# Mutating a minibinder against a Tannerella ATP synthase subunit

A phenylalanine sat amid the strands of the binding site, with small and hydrophobic side chains nearby and charged ones farther out. It belonged to the target, a Tannerella protein containing the N-terminal domain of the ATP synthase F1 delta/epsilon subunit.

Target sequence: MLKIRMISPSGIVYQGECSRIVFPGEVGRFEVLPKHAPIISSLVEGEIECYVASGGEARRIAIRSGFVEVKADRITACVEI

Starting minibinder: SPEETVRFYQRQADGLVSQLERFLPISAELLEDALSVVRAMIREFERRGLDPSRLEAIAQRAEDAIEAAQ

Backbone model:
Amino acid sequence: MLKIRMISPSGIVYQGECSRIVFPGEVGRFEVLPKHAPIISSLVEGEIECYVASGGEARRIAIRSGFVEVKADRITACVEI
Amino acid sequence: SPEETVRFYQRQADGLVSQLERFLPISAELLEDALSVVRAMIREFERRGLDPSRLEAIAQRAEDAIEAAQ
């Protein structure tokens, strides 16, 4: 399970666990699964797709920009909406 | 190319500095989260032999703001 904390200047946008998450990166959308290698990446305008465990439905979060760090199945994303 | 890589990370630094400036006046708790991302980029700059000075400056401003809120 990935542990995500997604924030914006106005508050916590999402905090929880997810099985899969897709980010709109500068060179294209990229998917993060458990055991993903450490990365830090900028995010462009688009949607973050967060797939929570068991439910199967994606939560789609529209962002204008952001940055994300992935490390040891923990994700810290700072976004502007 | 090496020059393209440097330009890419310089753009990332510019964006991250701008973003953290937006977090500075708002909340110490949220600023801690944003600061952790900036620190990760500082480590990436150091790993690549790039100059992290601008990132370090904004990180210091964030640290000062967090201390002032306590």

The 70-residue binder met the target with its first two helices and the loop between them. Each design was made from the current lead, initially the starting sequence, and compared with it. All structures and binding outcomes here were computed, not measured.

## Arg22→Asn

Arg22→Asn received a neutral verdict for predicted binding. In helix 1, the arginine had lain against target Glu80 and formed a salt bridge; asparagine offered a hydrogen bond instead. A positive charge was apparently dispensable here, but Arg22 was retained.

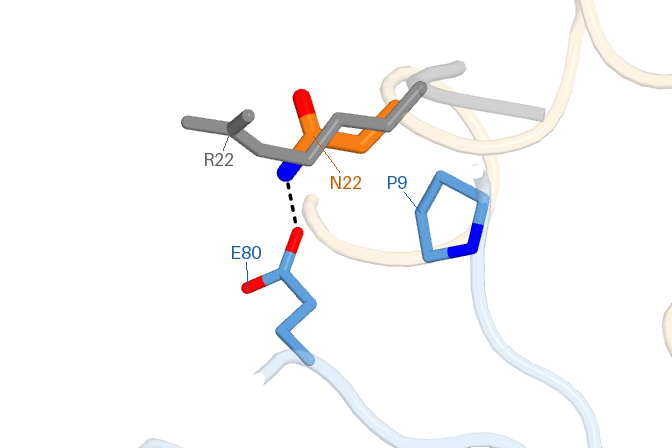
Arg22→Asn near target Pro9 and Glu80, with the old side chain gray, the new one orange and target residues blue. Here and below, any dashes link polar atoms that lie close in one sampled model; the discussion ignores those that don't recur across predictions.

## Arg22→Tyr

The predicted consequence of Arg22→Tyr was weakened binding. No reliable pose emerged, leaving the fate of the contact with target Glu80 unknown. The bulky ring may have fitted poorly where arginine and asparagine both served.

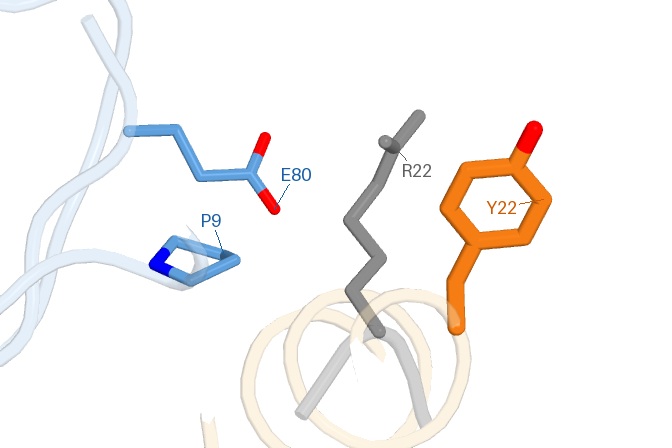
Arg22→Tyr laid onto the earlier pose, with target Pro9 and Glu80.

## Phe23→Ile

Phe23→Ile seemed to hurt modelled binding. This helix 1 phenylalanine had covered target Ile7, Ser8 and Pro9, whereas isoleucine reached only Pro9. The shorter, branched side chain probably could not span the patch.

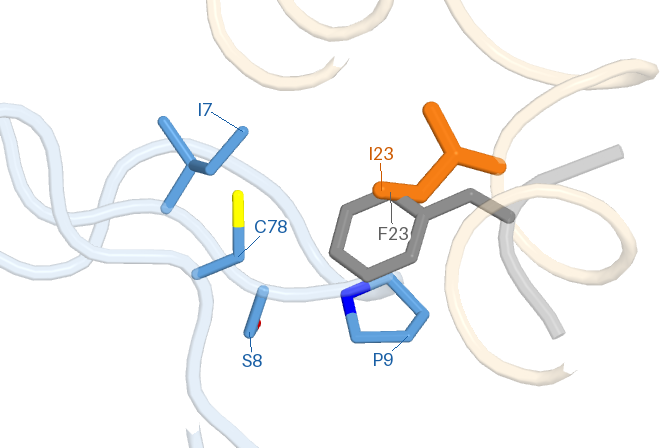
Phe23→Ile with target Ile7, Ser8, Pro9 and Cys78.

## Asp33→Gln

The Asp33→Gln variant's predicted affinity decreased. In helix 2, aspartate had formed a salt bridge with target Arg5 and touched Ile7. Glutamine still leaned on Arg5 and hydrogen-bonded to it, but lacked the charge and the Ile7 contact. Those losses presumably outweighed a new contact between binder Phe23 and target Cys78.

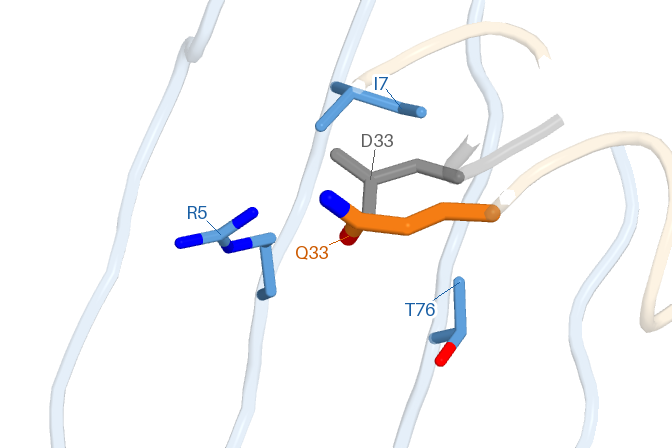
Asp33→Gln with target Arg5, Ile7 and Thr76.

## Gln12→Tyr

For Gln12→Tyr, the computed verdict was a loss. From helix 1, glutamine had hydrogen-bonded to target Glu26 and Ser42 while resting on Phe67. The variant's placement was uncertain, but a rigid ring may have been unable to reproduce that polar fit.

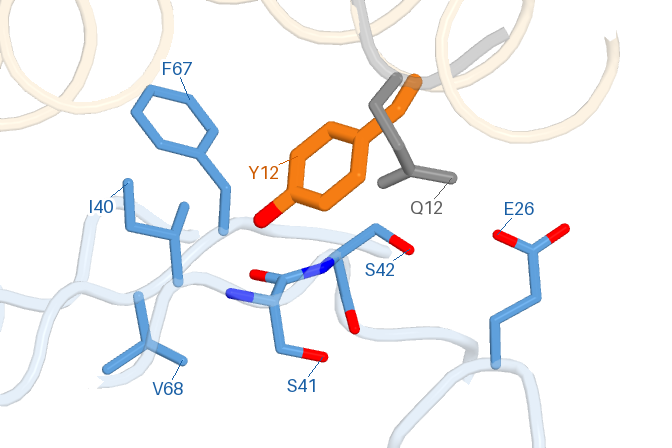
Gln12→Tyr with target Glu26, Ser42, Phe67 and neighbours.

## Ser36→Asn

Ser36→Asn preserved predicted binding. The helix 2 serine had only grazed target Glu69 and Thr76, and asparagine made no lasting contact, suggesting a peripheral position. Binder Phe23 gained target Cys78, while binder Arg43 lost its salt bridge to Glu69. The starting sequence remained the current lead.

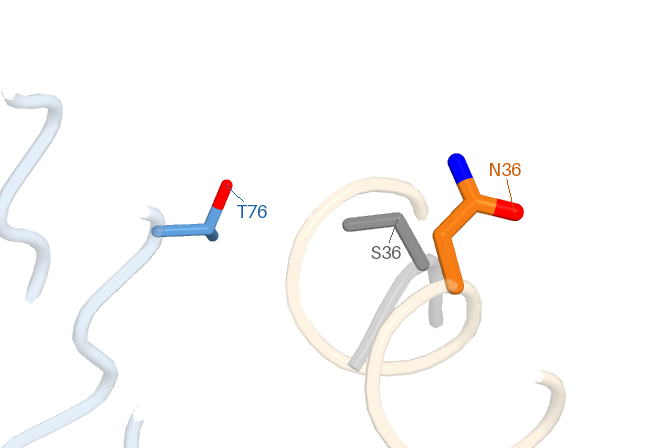
Ser36→Asn beside target Thr76.

## Glu44→Pro

Glu44→Pro appeared to harm binding in the prediction, and no dependable pose was found. Glutamate had scarcely brushed target Ile40, so there was little contact to lose. More likely, proline, which cannot donate a backbone hydrogen bond, disturbed helix 2.

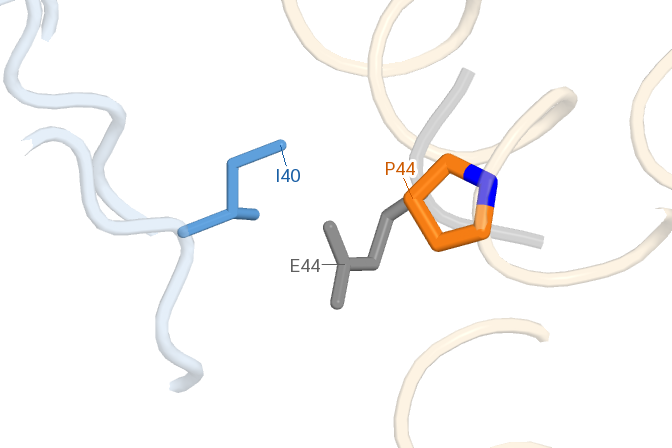
Glu44→Pro beside target Ile40.

## Ile26→Gly

The Ile26→Gly variant's predicted affinity increased greatly, and it became the current lead. The loop isoleucine had pressed on target Pro9, which glycine hardly reached. Binder Phe23 gained target Cys78, and binder Val37 gained Glu69. Meanwhile, binder Gln12 left target Phe67, and binder Ala40 and Arg43 left Glu69. These exchanges did not explain so large a gain; removing bulk may have relaxed the loop or let the helices settle.

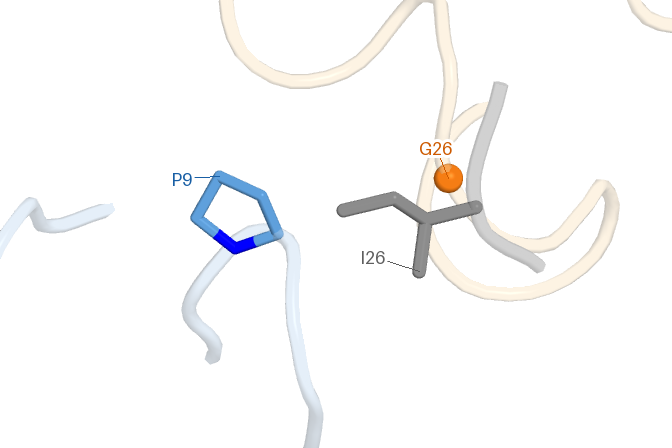
Ile26→Gly beside target Pro9.

## Gly26→Ala

The computed verdict on Gly26→Ala was a gain, and alanine was carried forward. Its methyl group restored packing against target Pro9. Binder Gln12 picked up target Ser41, while binder Gln19 lost a hydrogen bond to the Cys78 backbone. Alanine plausibly supplied contact without isoleucine's bulk or glycine's flexibility.

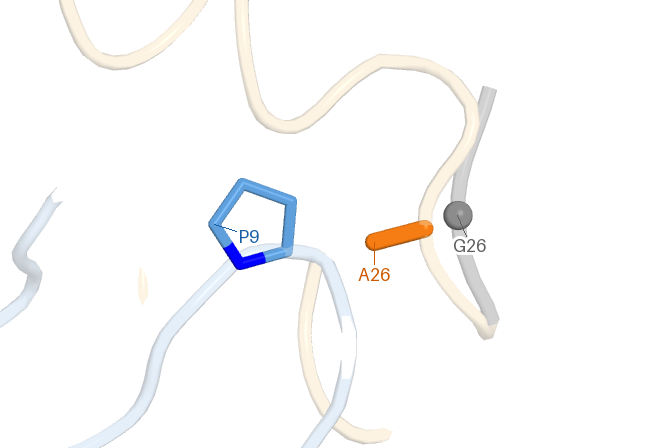
Gly26→Ala beside target Pro9.

## Phe23→Met

Phe23→Met strengthened predicted binding and joined Ala26 in the current lead. Methionine covered target Ile7, Ser8, Pro9 and Cys78, just as phenylalanine had. Binder Gln19 gained packing against target Cys78 and Val79, although binder Asp33 slipped off Ile7. The long, flexible side chain may have kept the reach isoleucine lacked while letting helix 1 seat better.

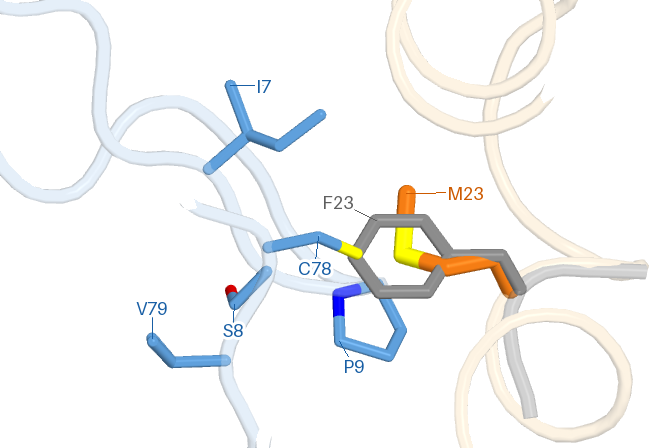
Phe23→Met with target Ile7, Ser8, Pro9, Cys78 and Val79.

## Gln19→Arg

Gln19→Arg seemed to hurt modelled binding badly. From helix 1, glutamine had hydrogen-bonded to target Ser65 and the Val79 backbone, nestling against Gly66, Phe67, Cys78 and Val79. Arginine bonded instead to the target's Leu43 and Gly66 backbones and kept packing only on Gly66 and Phe67. Binder Leu16, Met23 and Val38 also lost contacts, and binder Arg43 approached the like-charged target Lys71. The longer side chain apparently unsettled a close fit.

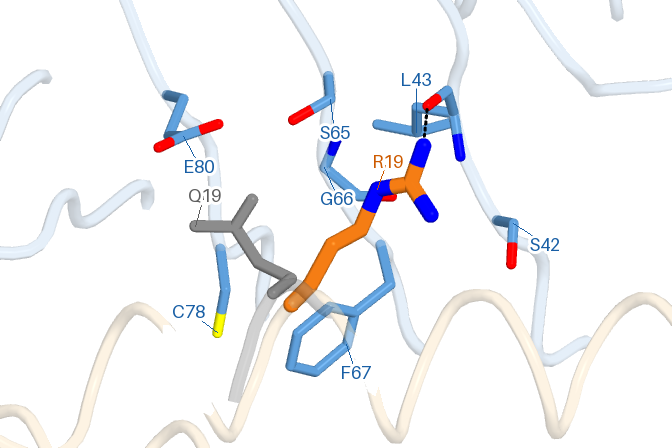
Gln19→Arg with target Leu43, Ser65, Gly66, Phe67, Cys78 and neighbours.

## Leu30→Asp

The Leu30→Asp variant's predicted affinity fell sharply, and its pose could not be trusted. Leucine in helix 2 had rested on target Ile7 and Gly11. A carboxylate there would probably give up water without finding a compensating partner on that nonpolar surface.

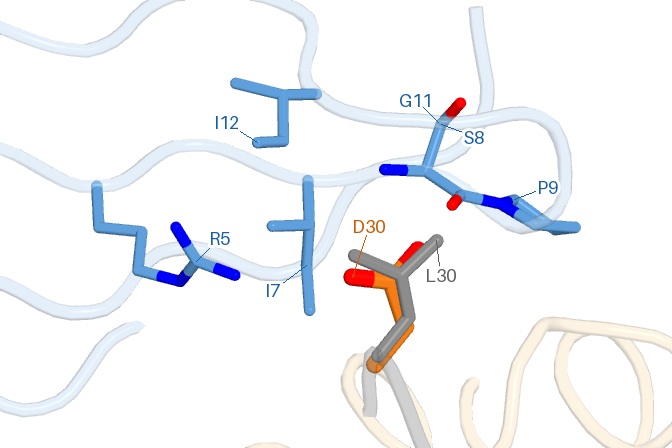
Leu30→Asp laid onto the earlier pose, with target Ile7, Gly11 and neighbours.

## Met41→Gln

For Met41→Gln, the computed verdict was a large loss. The helix 2 methionine had packed against target Ile40; glutamine held no stable contact, and the binder docked differently. Their lengths are similar, so the polar amide was the likely problem.

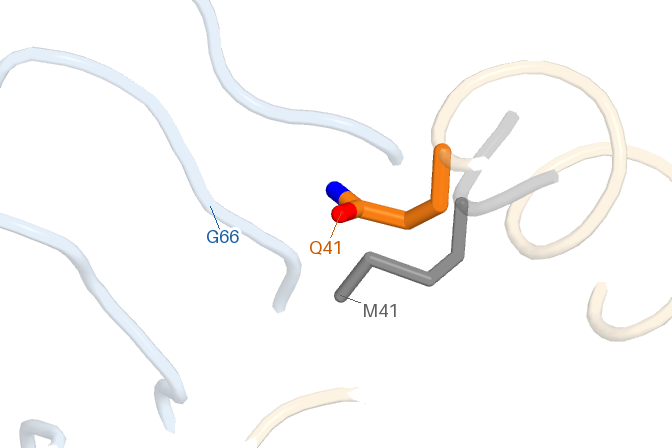
Met41→Gln with the old binder laid onto the new pose, near target Gly66.

## Ala34→Leu

The predicted consequence of Ala34→Leu was much weaker binding, with no convincing pose. Alanine in helix 2 had sat at the edge of contact with target Ile7, Phe67 and Cys78. The gap was probably too narrow for leucine, despite the hydrophobic surroundings.

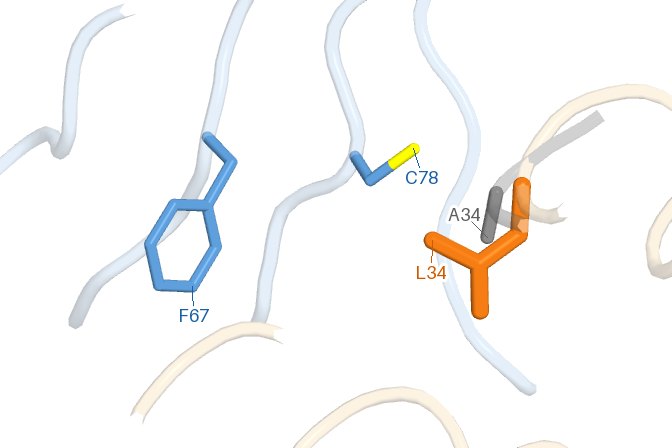
Ala34→Leu with target Phe67 and Cys78.

## Leu24→Ile

Leu24→Ile appeared to damage modelled binding severely, and the pose changed. Neither side chain at this helix 1 position consistently touched the target, so direct contacts offered no explanation. Branching next to the backbone may have altered the binder's own packing.

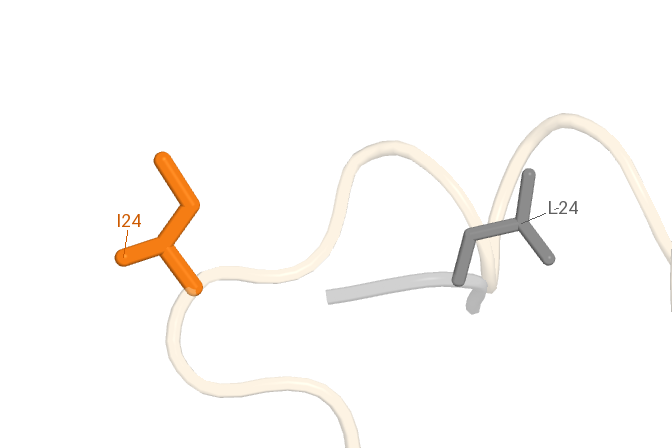
Leu24→Ile with the old binder laid onto the new pose and no target residue close enough to draw.

## Leu16→Ala

The Leu16→Ala variant's predicted affinity decreased. Leucine in helix 1 had covered target Ser42 and Phe67, while alanine kept only Phe67. Binder Met23 also lost target Cys78, and binder Arg43 drew near target Lys71. The smaller side chain likely left the interface underfilled.

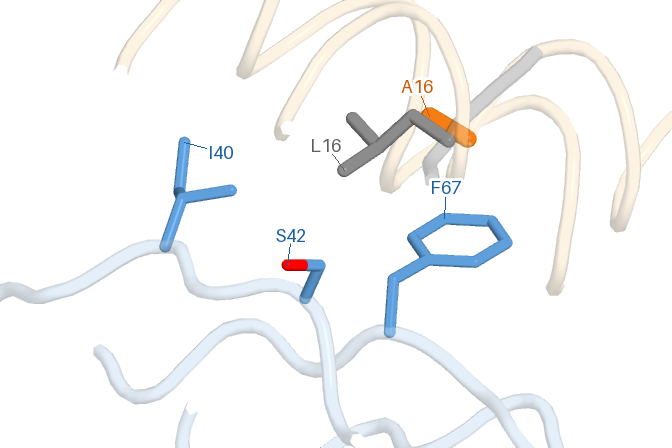
Leu16→Ala with target Ile40, Ser42 and Phe67.

## Ala34→Val

The computed verdict on Ala34→Val was a large loss. As with leucine, no reliable pose emerged. Even this smaller addition apparently exceeded the room between helix 2 and target Ile7, Phe67 and Cys78.

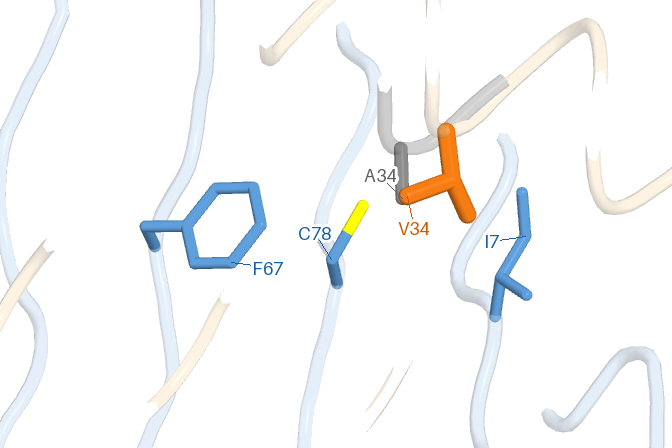
Ala34→Val with target Ile7, Phe67 and Cys78.

## Met41→Trp

Met41→Trp greatly weakened predicted binding. Tryptophan kept methionine's contact with target Ile40 and added Ser41 and Phe67, while binder Gln19, Val37 and Ala40 also gained contacts. However, binder Gln12 lost its hold on target Ser41 and the Ser42 backbone, and binder Leu16 left Ser42. The large ring may have crowded helix 1 away. With the glutamine result, this suggested that both size and hydrophobicity mattered here.

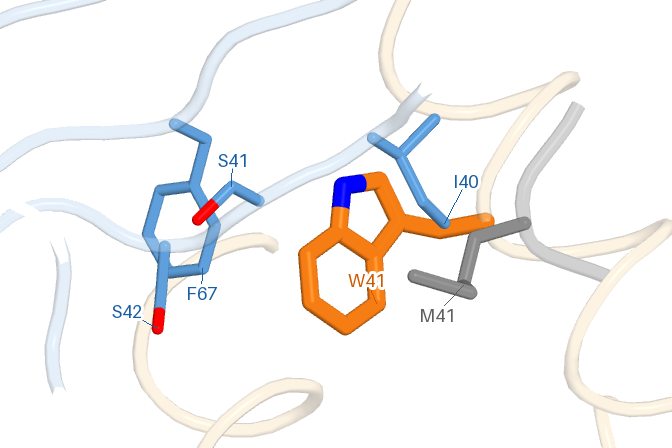
Met41→Trp with target Ile40, Ser41, Ser42 and Phe67.

## The resulting binder

The best design carried Phe23→Met and Ile26→Ala, the latter reached through glycine. Its predicted binding was far better than the starting design's, and its interface was modelled with confidence.

Final sequence: SPEETVRFYQRQADGLVSQLERMLPASAELLEDALSVVRAMIREFERRGLDPSRLEAIAQRAEDAIEAAQ

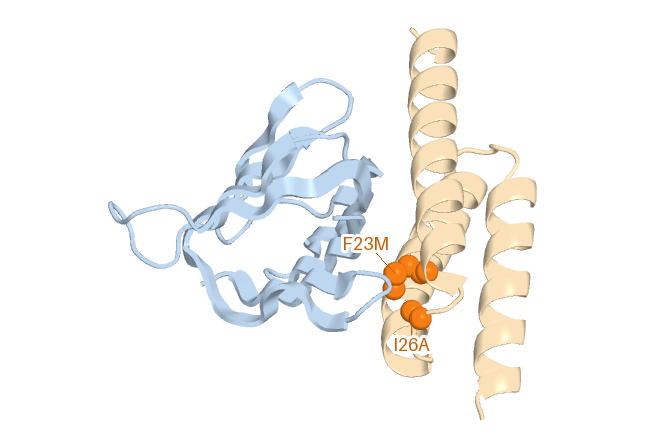
The final complex, with the target pale blue, the binder pale orange and the side chains that differ from the start as orange spheres.

## What this target wanted from a binder

The predictions favored a closely fitted hydrophobic centre. Binder Leu16, Val37 and Val38 met target Phe67, binder Met23 and Leu30 covered target Ile7, and binder Met41 rested on target Ile40. Position 23 did best with a long, flexible side chain, and position 41 with a nonpolar one of moderate size. Alanine was preferred at position 26, against target Pro9, and at the seemingly tight position 34.

Among polar residues, the predictions favored binder Gln12 and Gln19, hydrogen-bonded to the target's strands, and a negative charge at position 33 facing target Arg5. Binder Glu29 also paired with Arg5, and binder Arg11 with target Glu26, though neither was varied. Positions 22 and 36 tolerated asparagine.

The changes to avoid, by these predictions, were added bulk at 34 or 41, polar side chains at 30 or 41, tyrosine at 12 or 22, arginine at 19, alanine at 16, isoleucine at 23 or 24, and proline at 44.